Client: The target is a Mesangiospermae protein, the pentacotripeptide-repeat region of PRORP domain-containing protein.

Target sequence: MLDGLCKSGLVQEAMKLFGLMREKGSIPEVVVYTAVVEAFCKACKLDDAVRIFKKMQGNGVIPNAFSYWLLIQGLCKGGRLDDAVAFCVEMFEAGHSPNAMTFVGLVDEVCNAKGVEEAEKLVRSFQDRNFAIDEKSIREHLDKKGPFSPVIWEVIFGKKKSGRPF

Starting minibinder: SLTPEEKAERALRRRIREASKYLERILENGPPREDEAKLFEAFRQIVIILVVGLGETDAIRAFVDQ

Consultant: All structures and binding outcomes here are predictions, with no experiments behind them.

Client: Does the I60E design hold onto the target as well as the starting one?

Consultant: No, its predicted hold is far weaker. In helix 3, the binder's I60 rests against target M15, V36 and F40, whereas glutamate gives no reliable binding pose. Burying a charge in that greasy patch is probably costly.

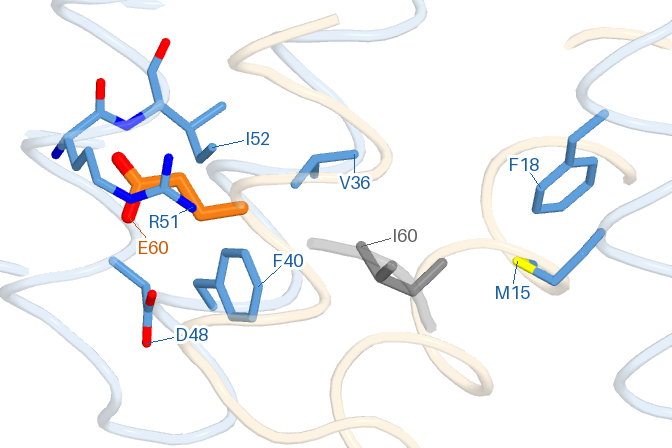
I60E overlaid on the earlier pose near target M15, V36 and F40, with the old side chain gray, the new orange and target residues blue. Throughout, dashed lines are the polar contacts of just the one model drawn; the description keeps to bonds found in a majority of the models.

Client: Is binding better after P31K/T57G, or not?

Consultant: Better, the predictions say, so this becomes the template for further edits. Loop position 31 has no stable target contact before or after. T57 lay against target F40 and K45; glycine only grazes F40, while binder R61 gains contact with it. Removing a side chain may let helix 3 settle differently, but neither edit can be credited alone.

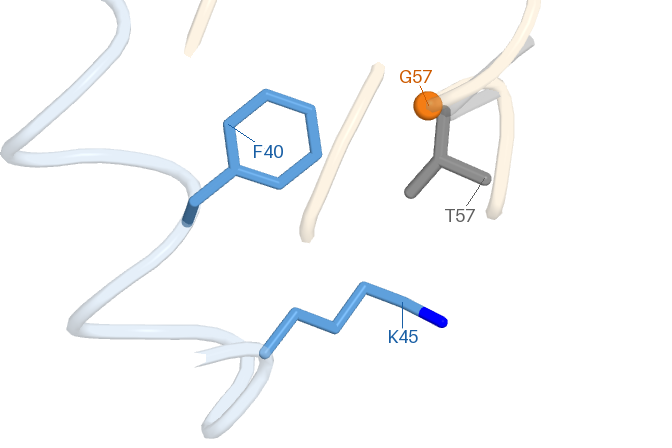
T57G beside target F40 and K45.

Client: How does I46L/F63V affect recognition of the target?

Consultant: Predicted recognition suffers. Leucine at 46 adds target A14 and L17 to its F18 contact. Valine at 63 keeps target F18 and a backbone hydrogen bond to R22, but loses the ring's packing against R22 and V32. That loss may matter, though either edit could be responsible.

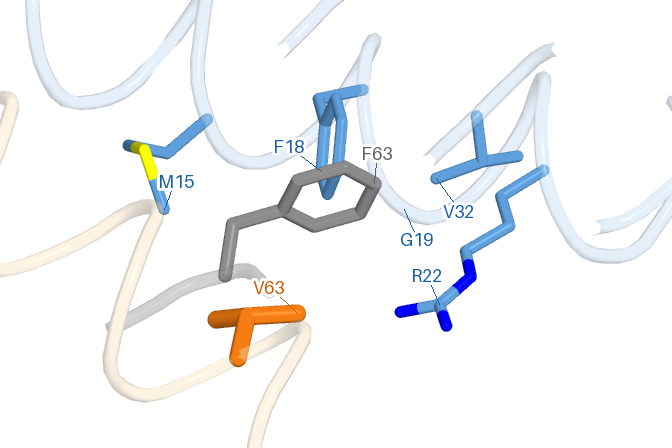
F63V near target F18, R22 and V32.

Client: Would R44I make the binder better?

Consultant: Probably not; it looks far worse. In helix 2, R44 forms a salt bridge with target E38. Isoleucine cannot pair with that charge, which may be why no convincing complex emerges.

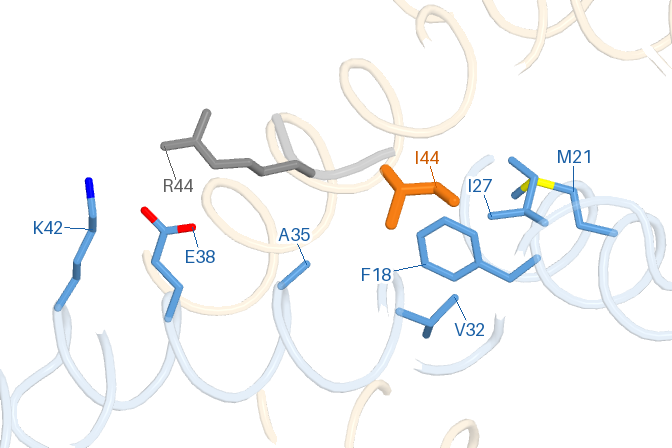
R44I near target A35, E38 and K42.

Client: Does the E24D design hold on as well as the template?

Consultant: No, it is expected to hold less well. In helix 1, E24 leans on target L17, while aspartate makes no consistent contact. The charge is unchanged, so shorter reach is a plausible cause.

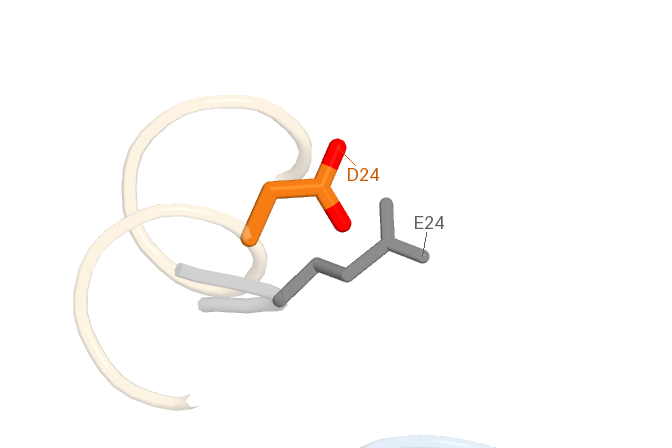
E24D, with the old binder overlaid on the new pose.

Client: Is binding better after R44L?

Consultant: No, it is predicted to be far worse. Arginine's pairing with target E38 is gone, and the binder has no dependable placement. Leucine apparently replaces it no better than isoleucine does.

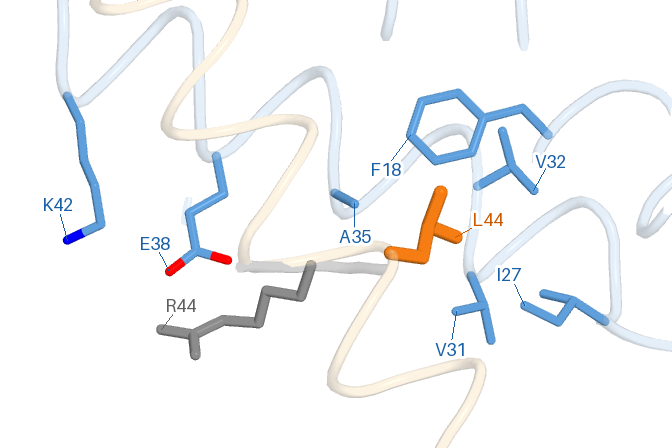
R44L near target A35, E38 and K42.

Client: Could you help me understand what I16L does to recognition?

Consultant: Modelled recognition improves, and this becomes the template. Both side chains sit in helix 1 against target L10. Leucine's different branching may fit more comfortably, but the contacts don't explain the gain.

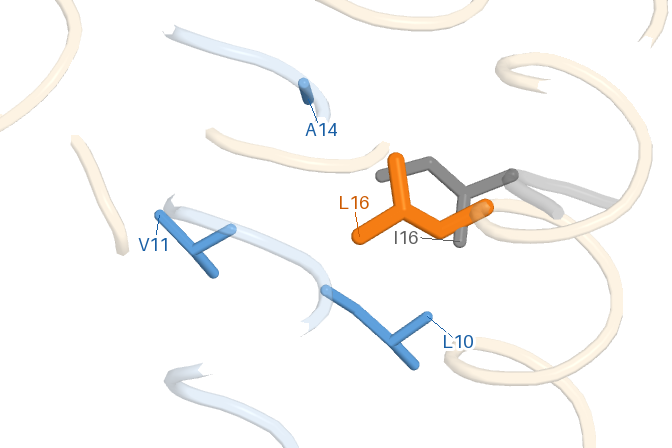
I16L beside target L10, V11 and A14.

Client: Would E9M improve the binder?

Consultant: Probably not; it looks unchanged, so the template stays. In helix 1, E9 only brushes target K7, and methionine finds no lasting partner, so little seems at stake.

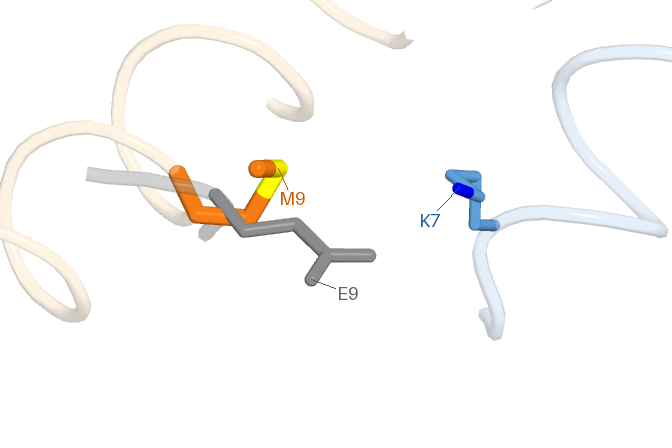
E9M near target K7.

Client: Does the E56R design hold on as well?

Consultant: Yes, about as well in the predictions, though it isn't kept. Loop residue E56 touches target V11 and forms a salt bridge with K7. Arginine retains only V11, but binder E9 now pairs with K7, perhaps compensating.

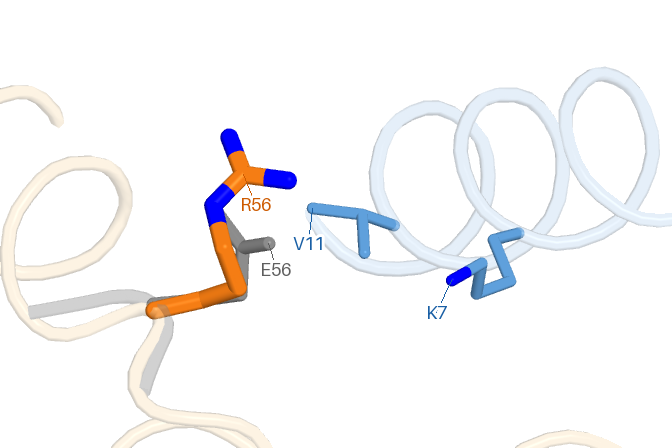
E56R beside target K7 and V11.

Client: Is binding better after E9A/S20T, or not?

Consultant: Not better; predicted binding is unchanged, and so is the template. Alanine gives up a faint contact with target K7. In helix 1, S20 skims target A14 and L17, while threonine meets E13 instead. These seem minor exchanges.

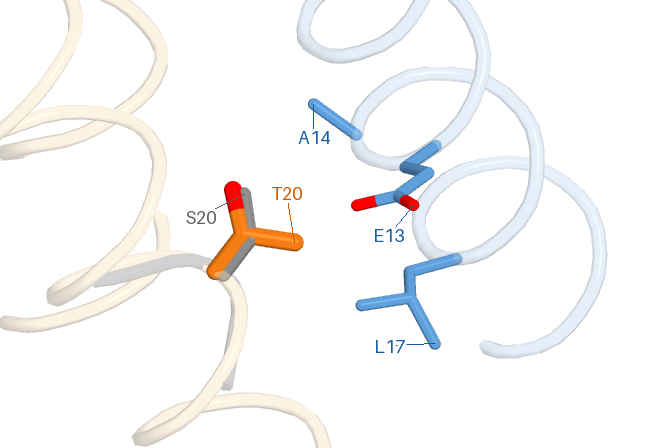
S20T near target E13, A14 and L17.

Client: What does R44K/V51A do to recognition?

Consultant: Computed recognition suffers greatly, with no trustworthy pose. Lysine keeps the positive charge but may not reproduce arginine's geometry at target E38. Alanine trims a helix 2 valine that sat against target A39 and F40. Either edit, or both, could be to blame.

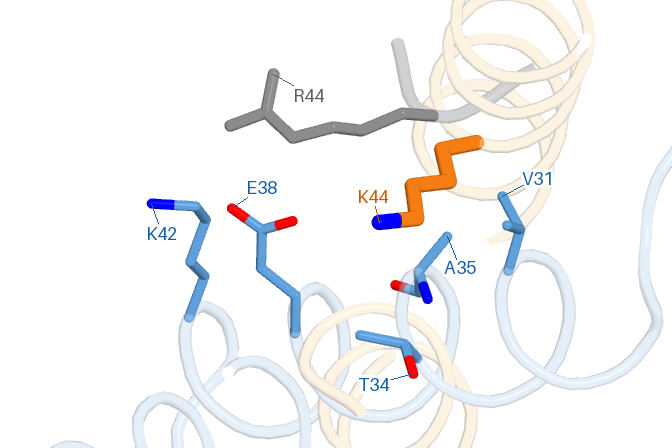
R44K overlaid on the earlier pose near target E38 and K42.

Client: Would E24R/R44V make the binder better?

Consultant: Probably not; it looks far worse. Position 24 still touches target L17, but the binder shifts, and valine at 44 meets target F18 and I27 instead of E38. This fits the other designs lacking R44, although E24R may contribute.

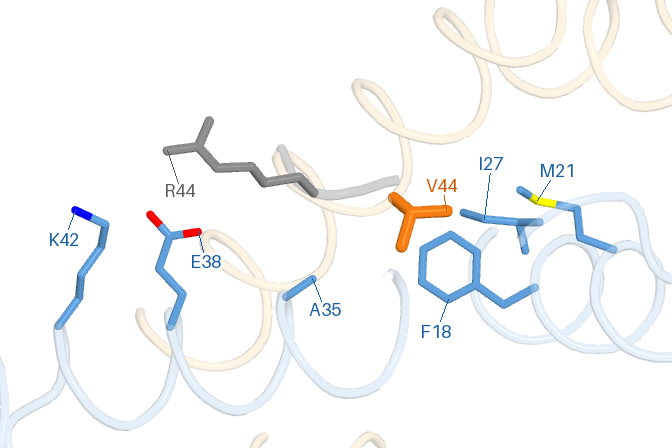
R44V with target F18, I27 and E38.

Client: Does the F43T/F63V design hold on as well as the template?

Consultant: No, its modelled hold is far weaker. In helix 2, F43 nestles among target F18, M21, I27, V32 and A35; threonine reaches only V31, and the pose moves. Valine at 63 again loses packing against target R22 and V32. Removing both rings probably leaves this hydrophobic surface poorly filled.

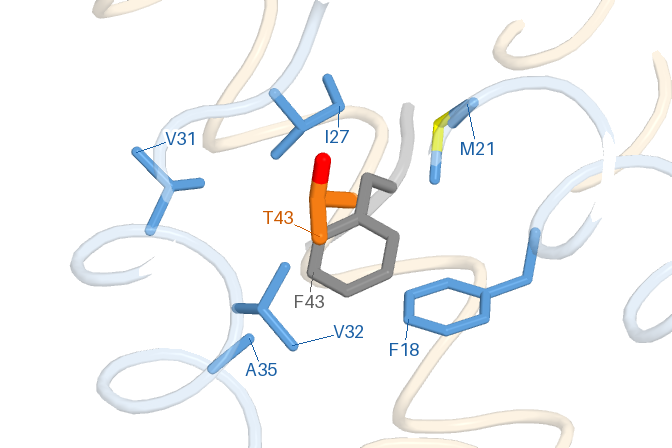
F43T among target F18, M21, I27, V31, V32 and A35.

Client: Is binding better after L27Y?

Consultant: No, it is predicted to be worse. In helix 1, L27 touches target M21 and makes a backbone hydrogen bond to K24. Tyrosine adds target L17, L20 and S26 but loses that bond, and binder F43 loses M21. The larger ring may disturb its neighbours' fit.

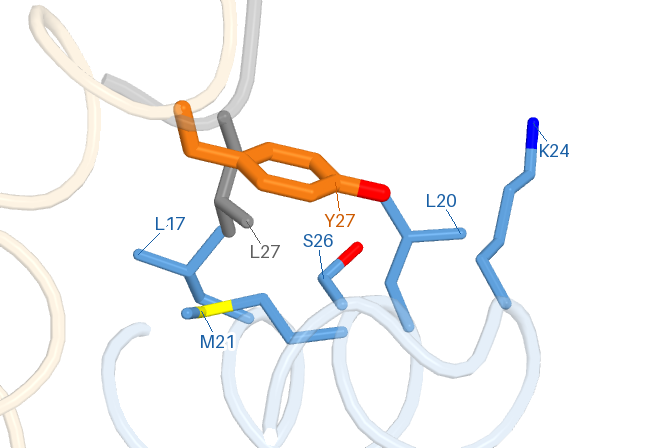
L27Y near target L17, L20, M21, K24 and S26.

Client: I wonder how I46A affects recognition.

Consultant: Predicted recognition improves, making this the template. Alanine in helix 2 still touches target F18, as isoleucine did. Helix 1 contacts rearrange: binder E5 gains a salt bridge with target K7, and E9 meets K7 and L10, while binder L16 leaves L10. Less bulk at 46 may let the helices seat better.

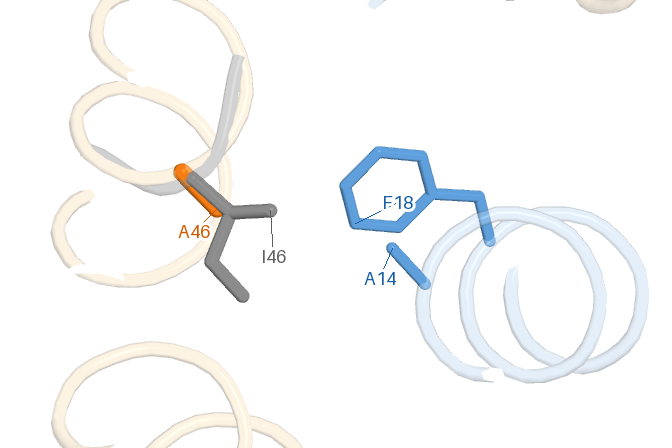
I46A beside target A14 and F18.

Client: Would E9M/V64I improve on that?

Consultant: Probably not; it looks unchanged and isn't carried forward. Methionine adds target C6 to the K7 and L10 contacts. In helix 3, isoleucine at 64 keeps target Y33 and I52 but loses V36 and K55. The effects may be small or may cancel.

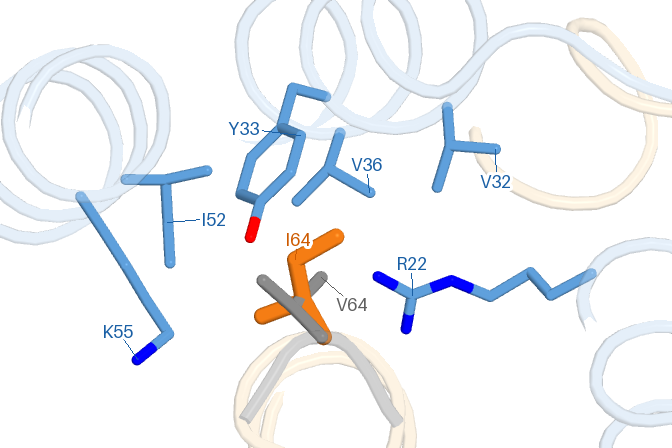
V64I near target Y33, V36, I52 and K55.

Client: Does the K31F/I60V design hold on as well?

Consultant: No, it is expected to hold far less well. In this template, K31 donates a hydrogen bond to the backbone of target G25, which phenylalanine's side chain cannot do. Valine at 60 keeps target V36 but falls short of F40. Binder R13 also loses its bonds to target L2 and L5. The edits' shares can't be separated.

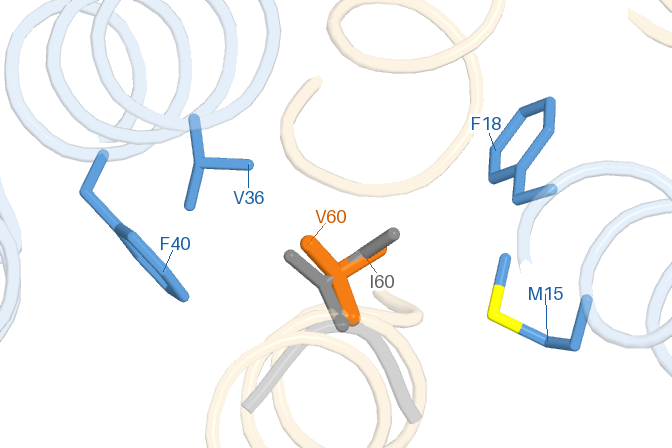
I60V near target V36 and F40.

Client: Is binding better after I48F, or not?

Consultant: Not better; predicted binding is about the same, so the template stays. In helix 2, I48 lies against target E38, A39 and K42, while phenylalanine touches only K42. This position appears to tolerate the change in shape.

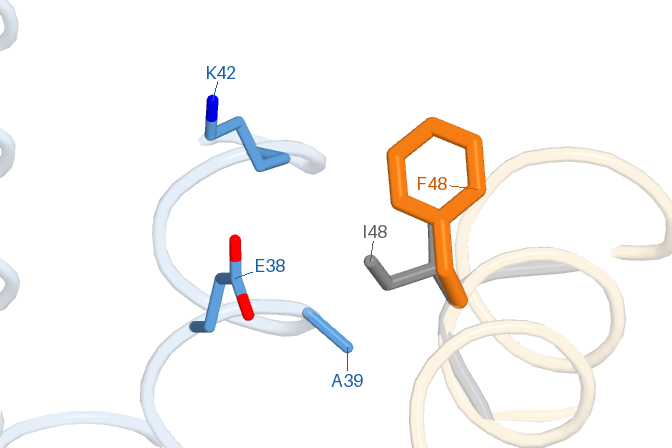
I48F beside target E38, A39 and K42.

Client: Which design comes out best overall?

Consultant: The one carrying I16L/P31K/I46A/T57G. It has a confidently modelled interface and is predicted to bind far better than the start.

Its sequence: SLTPEEKAERALRRRLREASKYLERILENGKPREDEAKLFEAFRQAVIILVVGLGEGDAIRAFVDQ

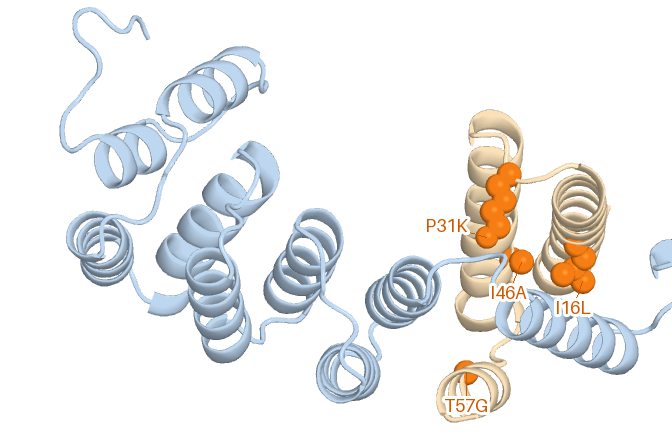
The final complex, with the target pale blue, the binder pale orange and side chains that differ from the start as orange spheres.

Client: What does this target want from a binder?

Consultant: The predictions favor a closely fitted hydrophobic core. Aromatic binder residues F43 and F63 cover the target around F18 and V32, while aliphatic V47, V51 and I60 cover its V36, A39 and F40 patch. Beside target F18, position 46 does best as a small alanine, and leucine beats isoleucine at 16.

Around that core, they favor polar partners, above all arginine at 44 facing target E38. The best design also pairs binder E5 and E56 with target K7, and R61 with target D48. Binder K31 and G57 are favored together, and position 24 prefers glutamate to aspartate. Positions 9, 48 and 56 tolerate the replacements tried.

The predictions argue against replacing R44, burying a charge at 60 or putting tyrosine at 27. Shrinking binder F43, V51, I60 or F63 also looks risky, though that evidence comes only from paired edits.